# Computed mutations of a nanobody against a bacterial PIN domain-containing protein

The surface covered by the binder was a mostly greasy patch on a bacterial PIN domain-containing protein, formed where strand residues and one helix tryptophan meet a long loop. The binder was a nanobody that reached this patch mainly through its third loop, CDR3. Structures and outcomes alike were computed; no binding was measured.

Target sequence: MIFYYLDASAWVKRYYQEDGTSWIQSLFTHKQVLACSSLGMIEVMATLSRKRKALEISLSQSKLKAQELEDDWKHFIQVQMTDAIVHIAKELTMKLSLRGSDAVHLSSALLLQRRFAKKSEQLVMVTSDHELKEAAKSSRLDVIDPTEQIDINMS

Starting design, the first baseline: QVQLVESGGGSVQAGGSLRLSCAASGKFSSLKVMGWFRQAPGKEREGVAALDVKSGKTYYADSVKGRFTVSLDNAKNTVYLQMNSLKPEDTALYYCAASFLEPSKSSGSVPFPYWGQGTQVTVSA

Modelled complex:
Amino acid sequence: MIFYYLDASAWVKRYYQEDGTSWIQSLFTHKQVLACSSLGMIEVMATLSRKRKALEISLSQSKLKAQELEDDWKHFIQVQMTDAIVHIAKELTMKLSLRGSDAVHLSSALLLQRRFAKKSEQLVMVTSDHELKEAAKSSRLDVIDPTEQIDINMS
Amino acid sequence: QVQLVESGGGSVQAGGSLRLSCAASGKFSSLKVMGWFRQAPGKEREGVAALDVKSGKTYYADSVKGRFTVSLDNAKNTVYLQMNSLKPEDTALYYCAASFLEPSKSSGSVPFPYWGQGTQVTVSA
């Protein structure tokens, strides 16, 4: 079984059409097991708000997508920002020169990977953020960038 | 983790042939799809060929169909791309890629988490 940890850069593609959206949406339609930090919920909501202010989406679209985000979150494995997560994230920002949000996502994914490795299950980090992608690879996580895919209908 | 190393690139005259090899190491048995991609200067990376490891079904871009053949040697954990009737338009950096995900009909795509460093193919007029 594969568990998909979505950071905000990947998760937002569910609600806003851009490169990688089709594959991200397939994770939801196929009811894949999804995970994220509670921080990611806030980050995606903030991104929708910024796109509304920039007139990239309408107010009604913004409200609809915010409701969809709330509904989707109910089905996620939700990683809380515990003291343990904050401690690990703090060390990762120092060691890898990560932004605070990226360090929270990486620490949350590593915690879940440790839990799933004992059950012969696989965690995959899903992100299009370059710094997080490289840090996750160096931490021995499998990483998918939804913008680095190929159309298999090419025949 | 899977590591991919391409070889077999080089220079050839139009109409010639080359065979690219991609040696996989690590958890080869977990792979579901292997593919070949290319990137010409100033262009976006594009899919060339792919192979479903379990079924052996192959997929080709229209531009290479009938000229290129993808194959797998399970004993050597190696995927090949036989390129025949090469054209100057085939000049590109060629990458091997692999996925532990099965193709999805609803998305029509598969992401590739594992990539090689690429091997150059140059076809002279």

Residues are numbered sequentially along each chain, not by an antibody scheme. In the starting model, binder F100 and L101 covered target residues I2, Y4, W23, Q122, V124 and I144. Further along CDR3, P111, F112 and P113 lay against W23, I144, Q149 and I150, while G108 and V110 paired backbone to backbone with target I152 and I150. Binder Y114 hydrogen-bonded to target D142, and framework residue Q1 held the backbone of R140.

## 1. F100L

This mutation replaced a CDR3 phenylalanine that packed against target I2, Q122, V124, D142 and I144. Judged against the baseline, the F100L mutant's predicted hold on the target was much looser, and the baseline was kept. The model gave no reliable placement for L100, so its contacts cannot be described. Leucine is smaller and lacks the aromatic ring, so it probably filled this site less well.

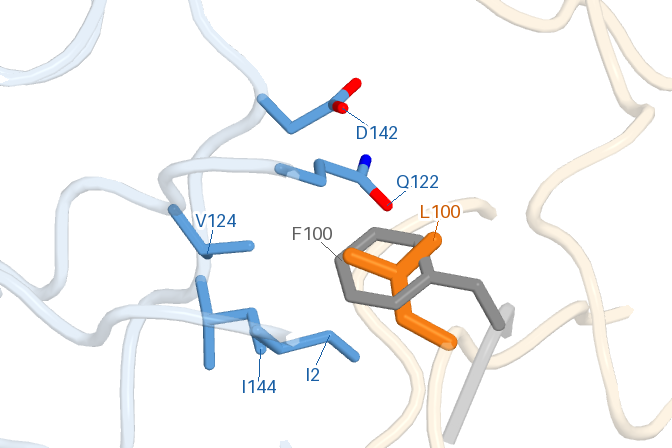
Close-up of F100L, with the old side chain in gray, the new one in orange and target residues I2, Q122, V124, D142 and I144 in blue. The close-ups each come from a single predicted structure, whose polar contacts are dashed; a bond that most other predictions lack is treated as absent in the text.

## 2. A50W and P113Y

A50, in CDR2, made only a slight contact with target M154. P113, in CDR3, packed against target I144. Both were exchanged for large aromatic residues. In silico, the double mutant's affinity declined sharply relative to the baseline, which was retained. Neither new side chain was placed with confidence. Added bulk may have been hard to accommodate, but the pair does not show which mutation was at fault.

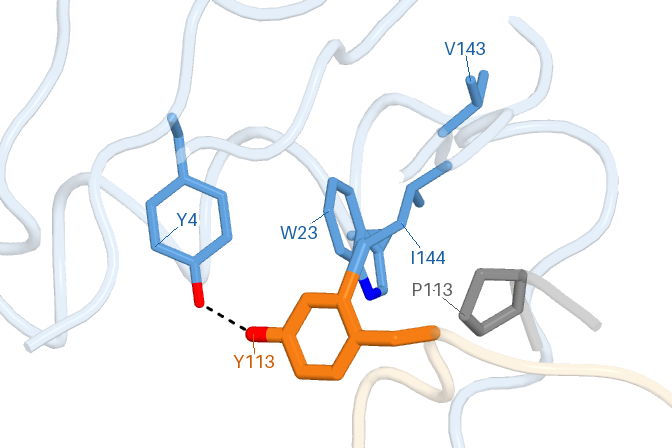
Close-up of P113Y with target residues Y4, W23, V143 and I144.

## 3. A50I and L101Y

A50 again started from its slight contact with M154. L101, in CDR3, packed against target Y4, W23 and I144. The A50I and L101Y pair was predicted to weaken affinity for the target markedly, and the baseline did not change. The model was unsure where I50 and Y101 sat. Tyrosine is larger than leucine and carries a polar hydroxyl, which may have suited this largely apolar site poorly; the contribution of A50I was not separated.

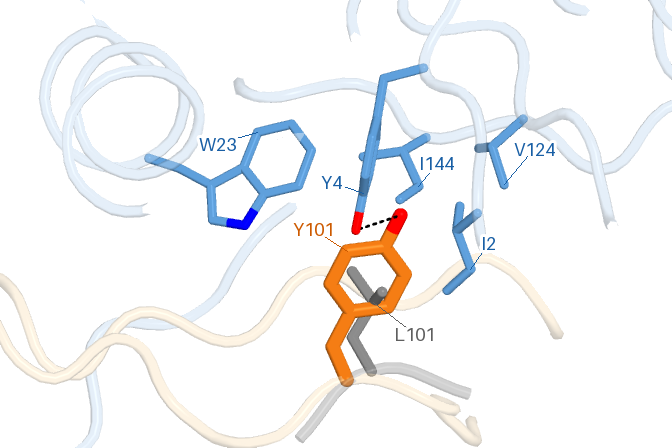
Close-up of L101Y with target residues I2, Y4, W23, V124 and I144.

## 4. F100Y and P111K

F100 held the same broad set of contacts as in the first mutant. P111, also in CDR3, packed against target W23, I144 and Q149. Set against the baseline, the F100Y and P111K mutant was predicted to be a weaker binder of the target, by a clear margin, so it was not carried forward. No dependable contacts could be assigned to Y100 or K111. A likely cost was placing lysine's charge beside W23 and I144, though F100Y may have contributed.

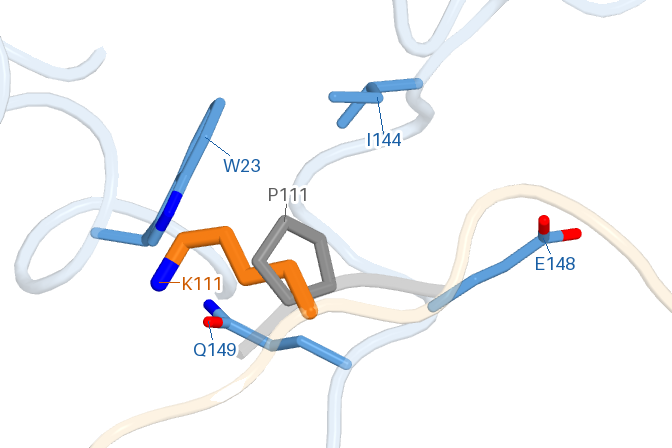
Close-up of P111K laid onto the earlier design's pose, with target residues W23, I144, E148 and Q149.

## 5. F112R and P113Q

These neighboring CDR3 residues both faced apolar parts of the target: F112 packed against I150, and P113 against I144. Together, F112R and P113Q seemed to diminish predicted affinity greatly, and the baseline stood. The positions of R112 and Q113 were too uncertain to interpret. The probable reason is that a charged and a polar side chain replaced two apolar ones facing isoleucines, but the individual effects remain unknown.

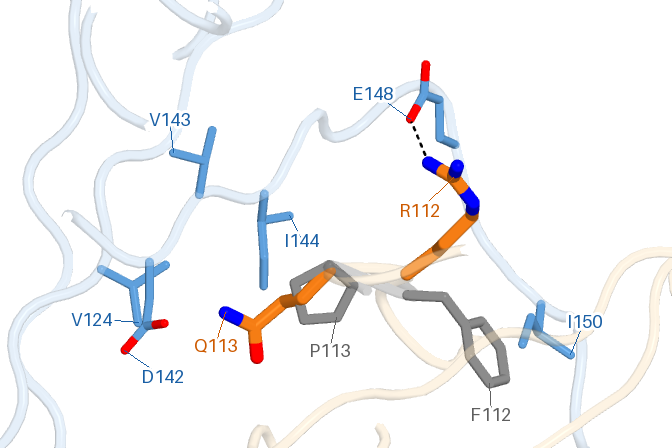
Close-up of F112R and P113Q with target residues V124, D142, V143, I144, E148 and I150.

## 6. Y59K and P111R

Y59, in CDR2, lightly touched target I152, M154 and S155. P111 still packed against W23, I144 and Q149. Judged against the baseline, the Y59K and P111R mutant's predicted hold on the target was far looser, and the baseline remained in place. Neither K59 nor R111 had a trustworthy position. As with lysine at 111, the arginine would have brought charge to a site lined by W23 and I144, a plausible penalty that Y59K prevents from being isolated.

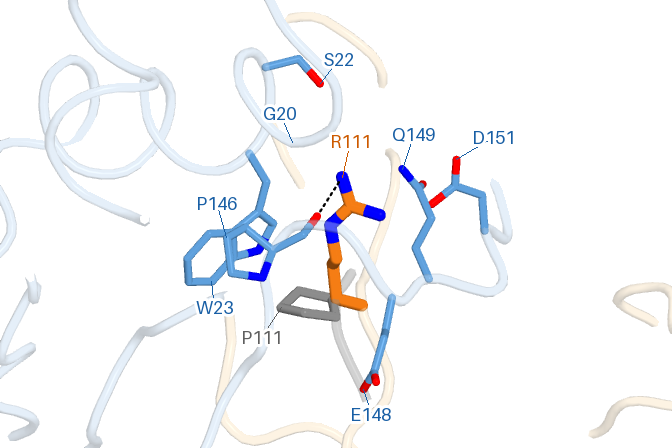
Close-up of P111R with target residues G20, S22, W23, P146, E148, Q149 and D151.

## 7. S107T

S107, in CDR3, packed against target S22 and W23. This single mutation added one methyl group and kept the hydroxyl. In silico, the S107T mutant's affinity improved over the baseline, and it became the new baseline. T107 itself made only light contacts, with S22, D151 and N153. Elsewhere, K57 gained a hydrogen bond to N153 and Y59 packed against I150 and S155, while V110 lost its packing on I152. The benefit may therefore have come from these CDR2 contacts rather than from T107, but the model does not show why they formed.

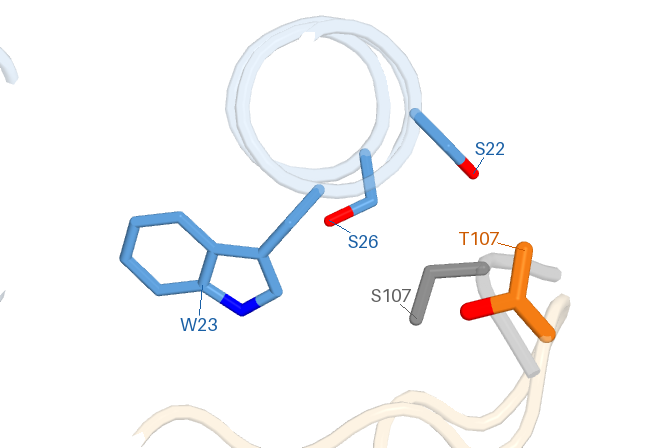
Close-up of S107T with target residues S22, W23 and S26.

## 8. A50P and P111D

In the new baseline, A50 packed against target I150, and P111 kept its contacts with W23, I144 and Q149. The A50P and P111D pair was predicted to weaken affinity for the target severely, and the baseline was unchanged. The model did not resolve how P50 or D111 met the target. Aspartate again put a charge where apolar contact had been, a likely disadvantage, though A50P could also have caused harm.

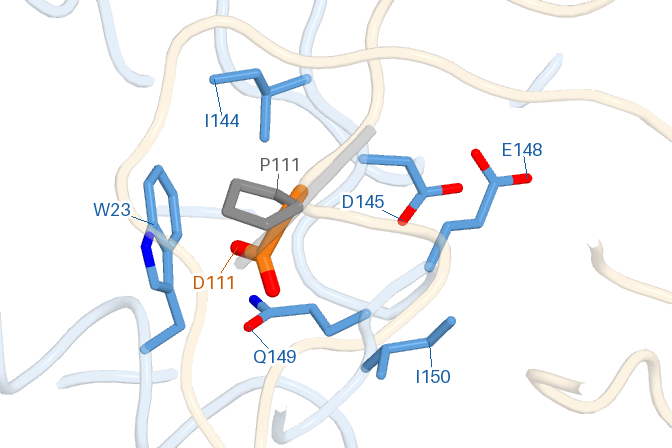
Close-up of P111D laid onto the earlier design's pose, with target residues W23, I144, D145, E148, Q149 and I150.

## 9. T58I and P111N

T58, in CDR2, hydrogen-bonded through its backbone to target S155. P111 packed against W23, I144 and Q149. Set against the baseline, the T58I and P111N mutant was predicted to be a stronger binder of the target, and it became the baseline. I58 had no steady target contact. N111 kept its packing on I144, gave up W23 and Q149, and hydrogen-bonded through its side chain to the backbone of D145.

Q1 now packed on R140, Y59 packed on N153, and A50 moved from I150 to I152. In exchange, R45 lost a salt bridge with E148 and K57 lost its hydrogen bond to N153. Asparagine is polar but uncharged, which may explain why it suited position 111; the gain still belongs to the pair.

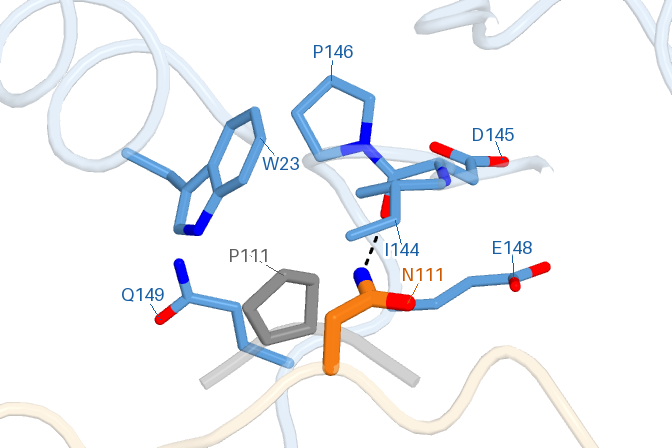
Close-up of P111N with target residues W23, I144, D145, P146, E148 and Q149.

## 10. Y59R and Y114R

Y59 packed against target I152 and N153. Y114, near the end of CDR3, packed against D142 and hydrogen-bonded to it. Together, Y59R and Y114R seemed to diminish predicted affinity greatly, leaving the baseline as it was. R59 hydrogen-bonded to the backbone of N153 and packed on N153 and M154, while R114 packed on D142 and formed a salt bridge with it. Q1 lost its packing on R140, and F100 lost I144. The new polar contacts probably did not repay the loss of two aromatic rings.

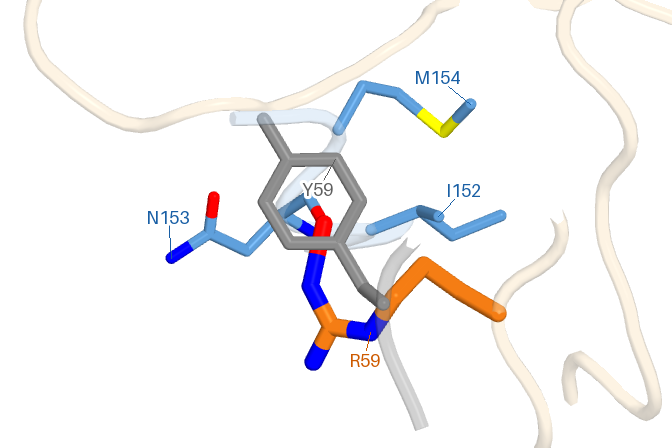
Close-up of Y59R with target residues I152, N153 and M154.

## 11. S109P

S109, in CDR3, packed against target Q149. The single mutation exchanged it for proline. Judged against the baseline, the S109P mutant's predicted hold on the target was much looser, and the baseline was retained. The whole pose shifted, with P109 now against D151. F37, R45 and A50 gained packing on I152, I150 and M154, respectively, but Q1 lost R140, Y59 lost N153 and P103 lost I152. Proline's rigid ring may have forced the loop into a less favorable shape.

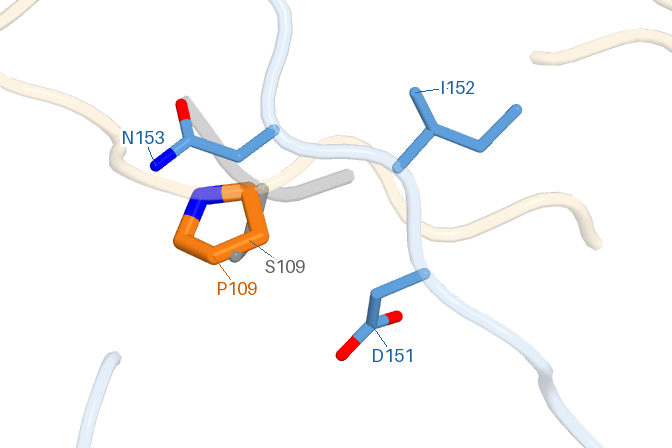
Close-up of S109P, with the old binder laid onto the new pose and target residues D151, I152 and N153.

## 12. A50V

A50 packed against target I152, and this mutation enlarged it modestly. In silico, the A50V mutant's affinity was on par with the baseline, which was kept. V50 held I152 and also packed on M154. The extra apolar contact brought no predicted gain, and the contacts do not explain why.

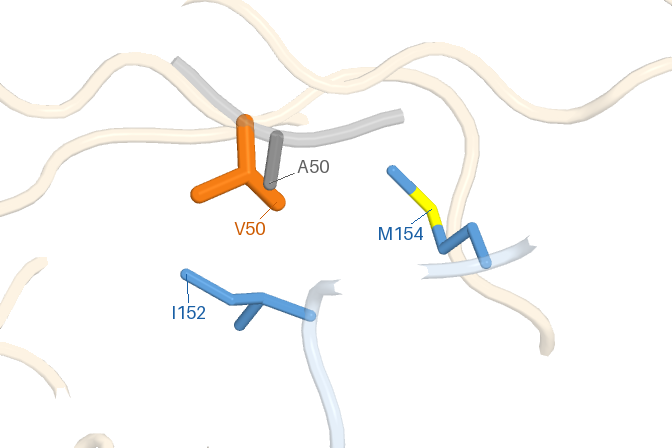
Close-up of A50V with target residues I152 and M154.

## 13. Y59I and Y114K

Y59 packed against target I152 and N153, while Y114 packed on D142 and hydrogen-bonded to it. The Y59I and Y114K pair was predicted to weaken affinity for the target severely, so the baseline held. I59 kept I152 but lost N153, and K114 packed on D142 and formed a salt bridge with it. The pose also shifted: N111 reached W23, while Q1, A50 and L101 lost packing on R140, I152 and I144, respectively. Here too, the charge pairing with D142 probably did not make up for the missing aromatic rings.

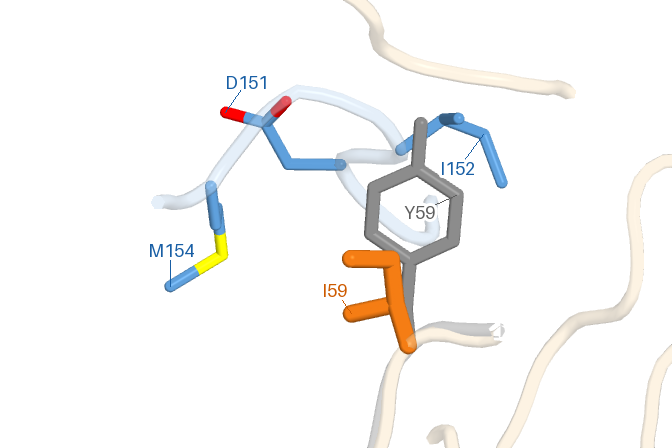
Close-up of Y59I, with the old binder laid onto the new pose and target residues D151, I152 and M154.

## 14. T107D and P113T

T107 made slight contacts with target D151 and N153, and P113 made one with V143. Set against the baseline, the T107D and P113T mutant was predicted to be a far weaker binder of the target, and it was set aside. D107 touched the same residues as before, and T113 lightly touched V143 and I144. However, G108 lost its backbone pairing with I152. Repulsion between D107 and the like-charged D151 is a plausible cause, although P113T was not tested alone.

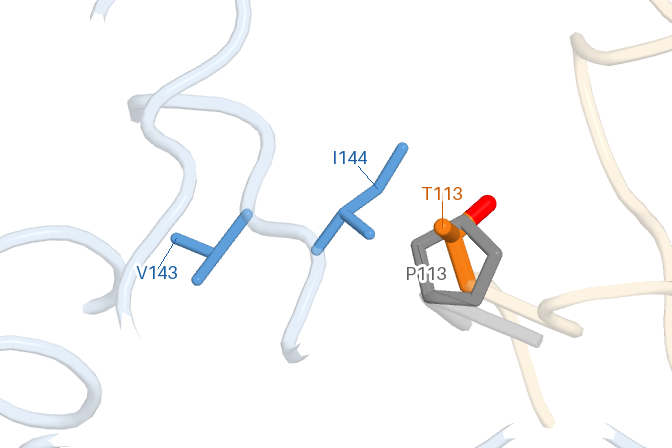
Close-up of P113T with target residues V143 and I144.

## 15. G108R and Y114R

G108, in CDR3, paired backbone to backbone with target I152. Y114 again packed on D142 and hydrogen-bonded to it. Together, G108R and Y114R seemed to diminish predicted affinity greatly, and the baseline was not replaced. R108 kept the backbone pairing and packed on N153, R114 formed a salt bridge with D142, and S109 hydrogen-bonded to Q149. Against these gains, F100 lost I144 and F112 lost I152. Loss of this apolar packing may have outweighed the added polar contacts.

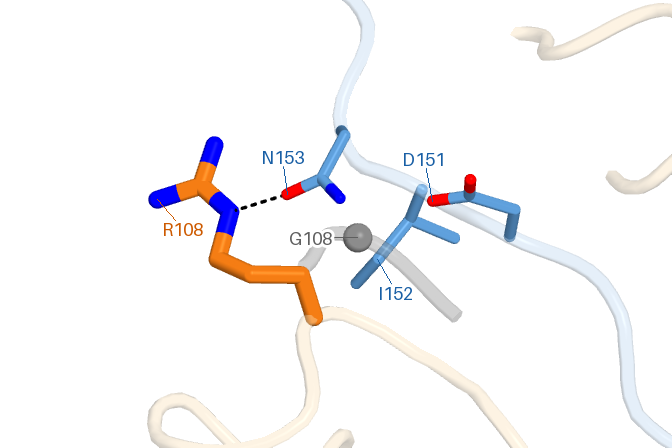
Close-up of G108R with target residues D151, I152 and N153.

## 16. T107S and G108N

T107 made slight contacts with target D151 and N153, and G108 paired through its backbone with I152. The first mutation restored the serine of the starting design; the second gave glycine's position a side chain. Judged against the baseline, the T107S and G108N mutant's predicted hold on the target was firmer, and it became the baseline. S107 touched the same residues as T107. N108 kept the backbone pairing, packed on I152 and N153, and hydrogen-bonded to N153; F37 also gained packing on M154. The added contacts of N108 are the likelier source of the gain, though the pair was not split.

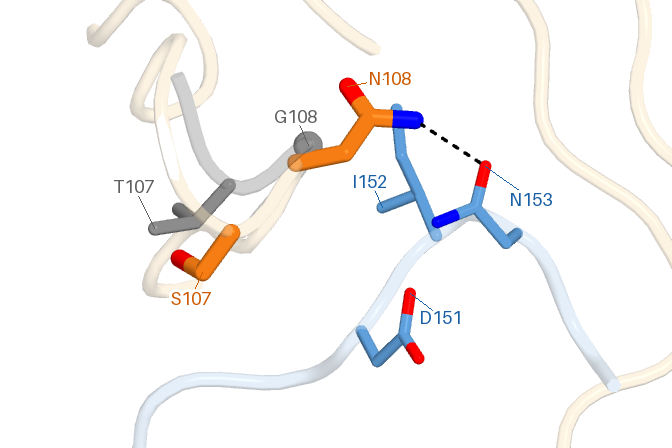
Close-up of G108N and T107S with target residues D151, I152 and N153.

## Overall best design

The T107S and G108N mutant was the best design overall. It differed from the start by T58I, G108N and P111N, and was predicted to bind far more strongly.

Final design: QVQLVESGGGSVQAGGSLRLSCAASGKFSSLKVMGWFRQAPGKEREGVAALDVKSGKIYYADSVKGRFTVSLDNAKNTVYLQMNSLKPEDTALYYCAASFLEPSKSSNSVNFPYWGQGTQVTVSA

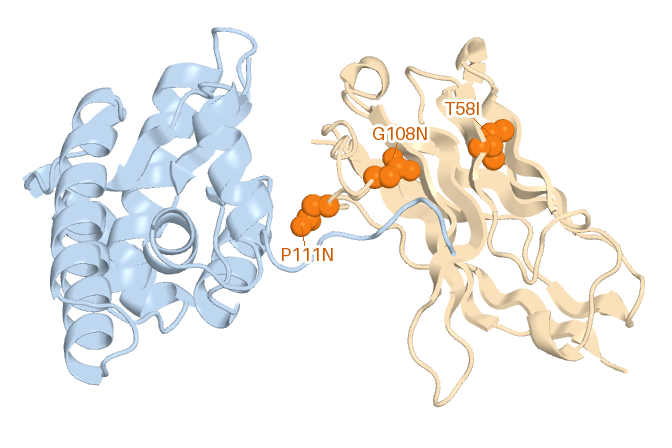
The whole final complex, with the target in pale blue, the binder in pale orange and the side chains that differ from the start as orange spheres.

## What this target wants from a binder

The predictions favored an apolar CDR3 core framed by a few well-placed polar contacts. Phenylalanine at 100 had the clearest support: leucine alone was much worse, and tyrosine appeared only in a weaker pair. Leucine at 101, phenylalanine at 112 and proline at 113 also looked worth keeping against W23, I144 and I150, but their replacements were tested only in pairs.

Around this core, the predictions favored uncharged polar side chains that could hydrogen-bond. Asparagine at 108 met N153, and asparagine at 111 met the backbone of D145; both arrived in improved pairs. Lysine, arginine and aspartate at 111 all appeared in weaker pairs, as did arginine at 108. Serine and threonine were both workable at 107, with no settled preference, whereas aspartate there accompanied a large loss.

Tyrosine was the safest choice at 59 and 114. Every replacement tried at either position belonged to a much weaker pair, even when a positive charge at 114 formed a salt bridge with D142. Position 50 accepted alanine or valine equally, while isoleucine, tryptophan and proline there remain doubtful. Isoleucine at 58 was compatible with a better design but made no steady contact of its own. Finally, proline at 109 is best avoided: as a single mutation, it shifted the pose and greatly weakened predicted binding.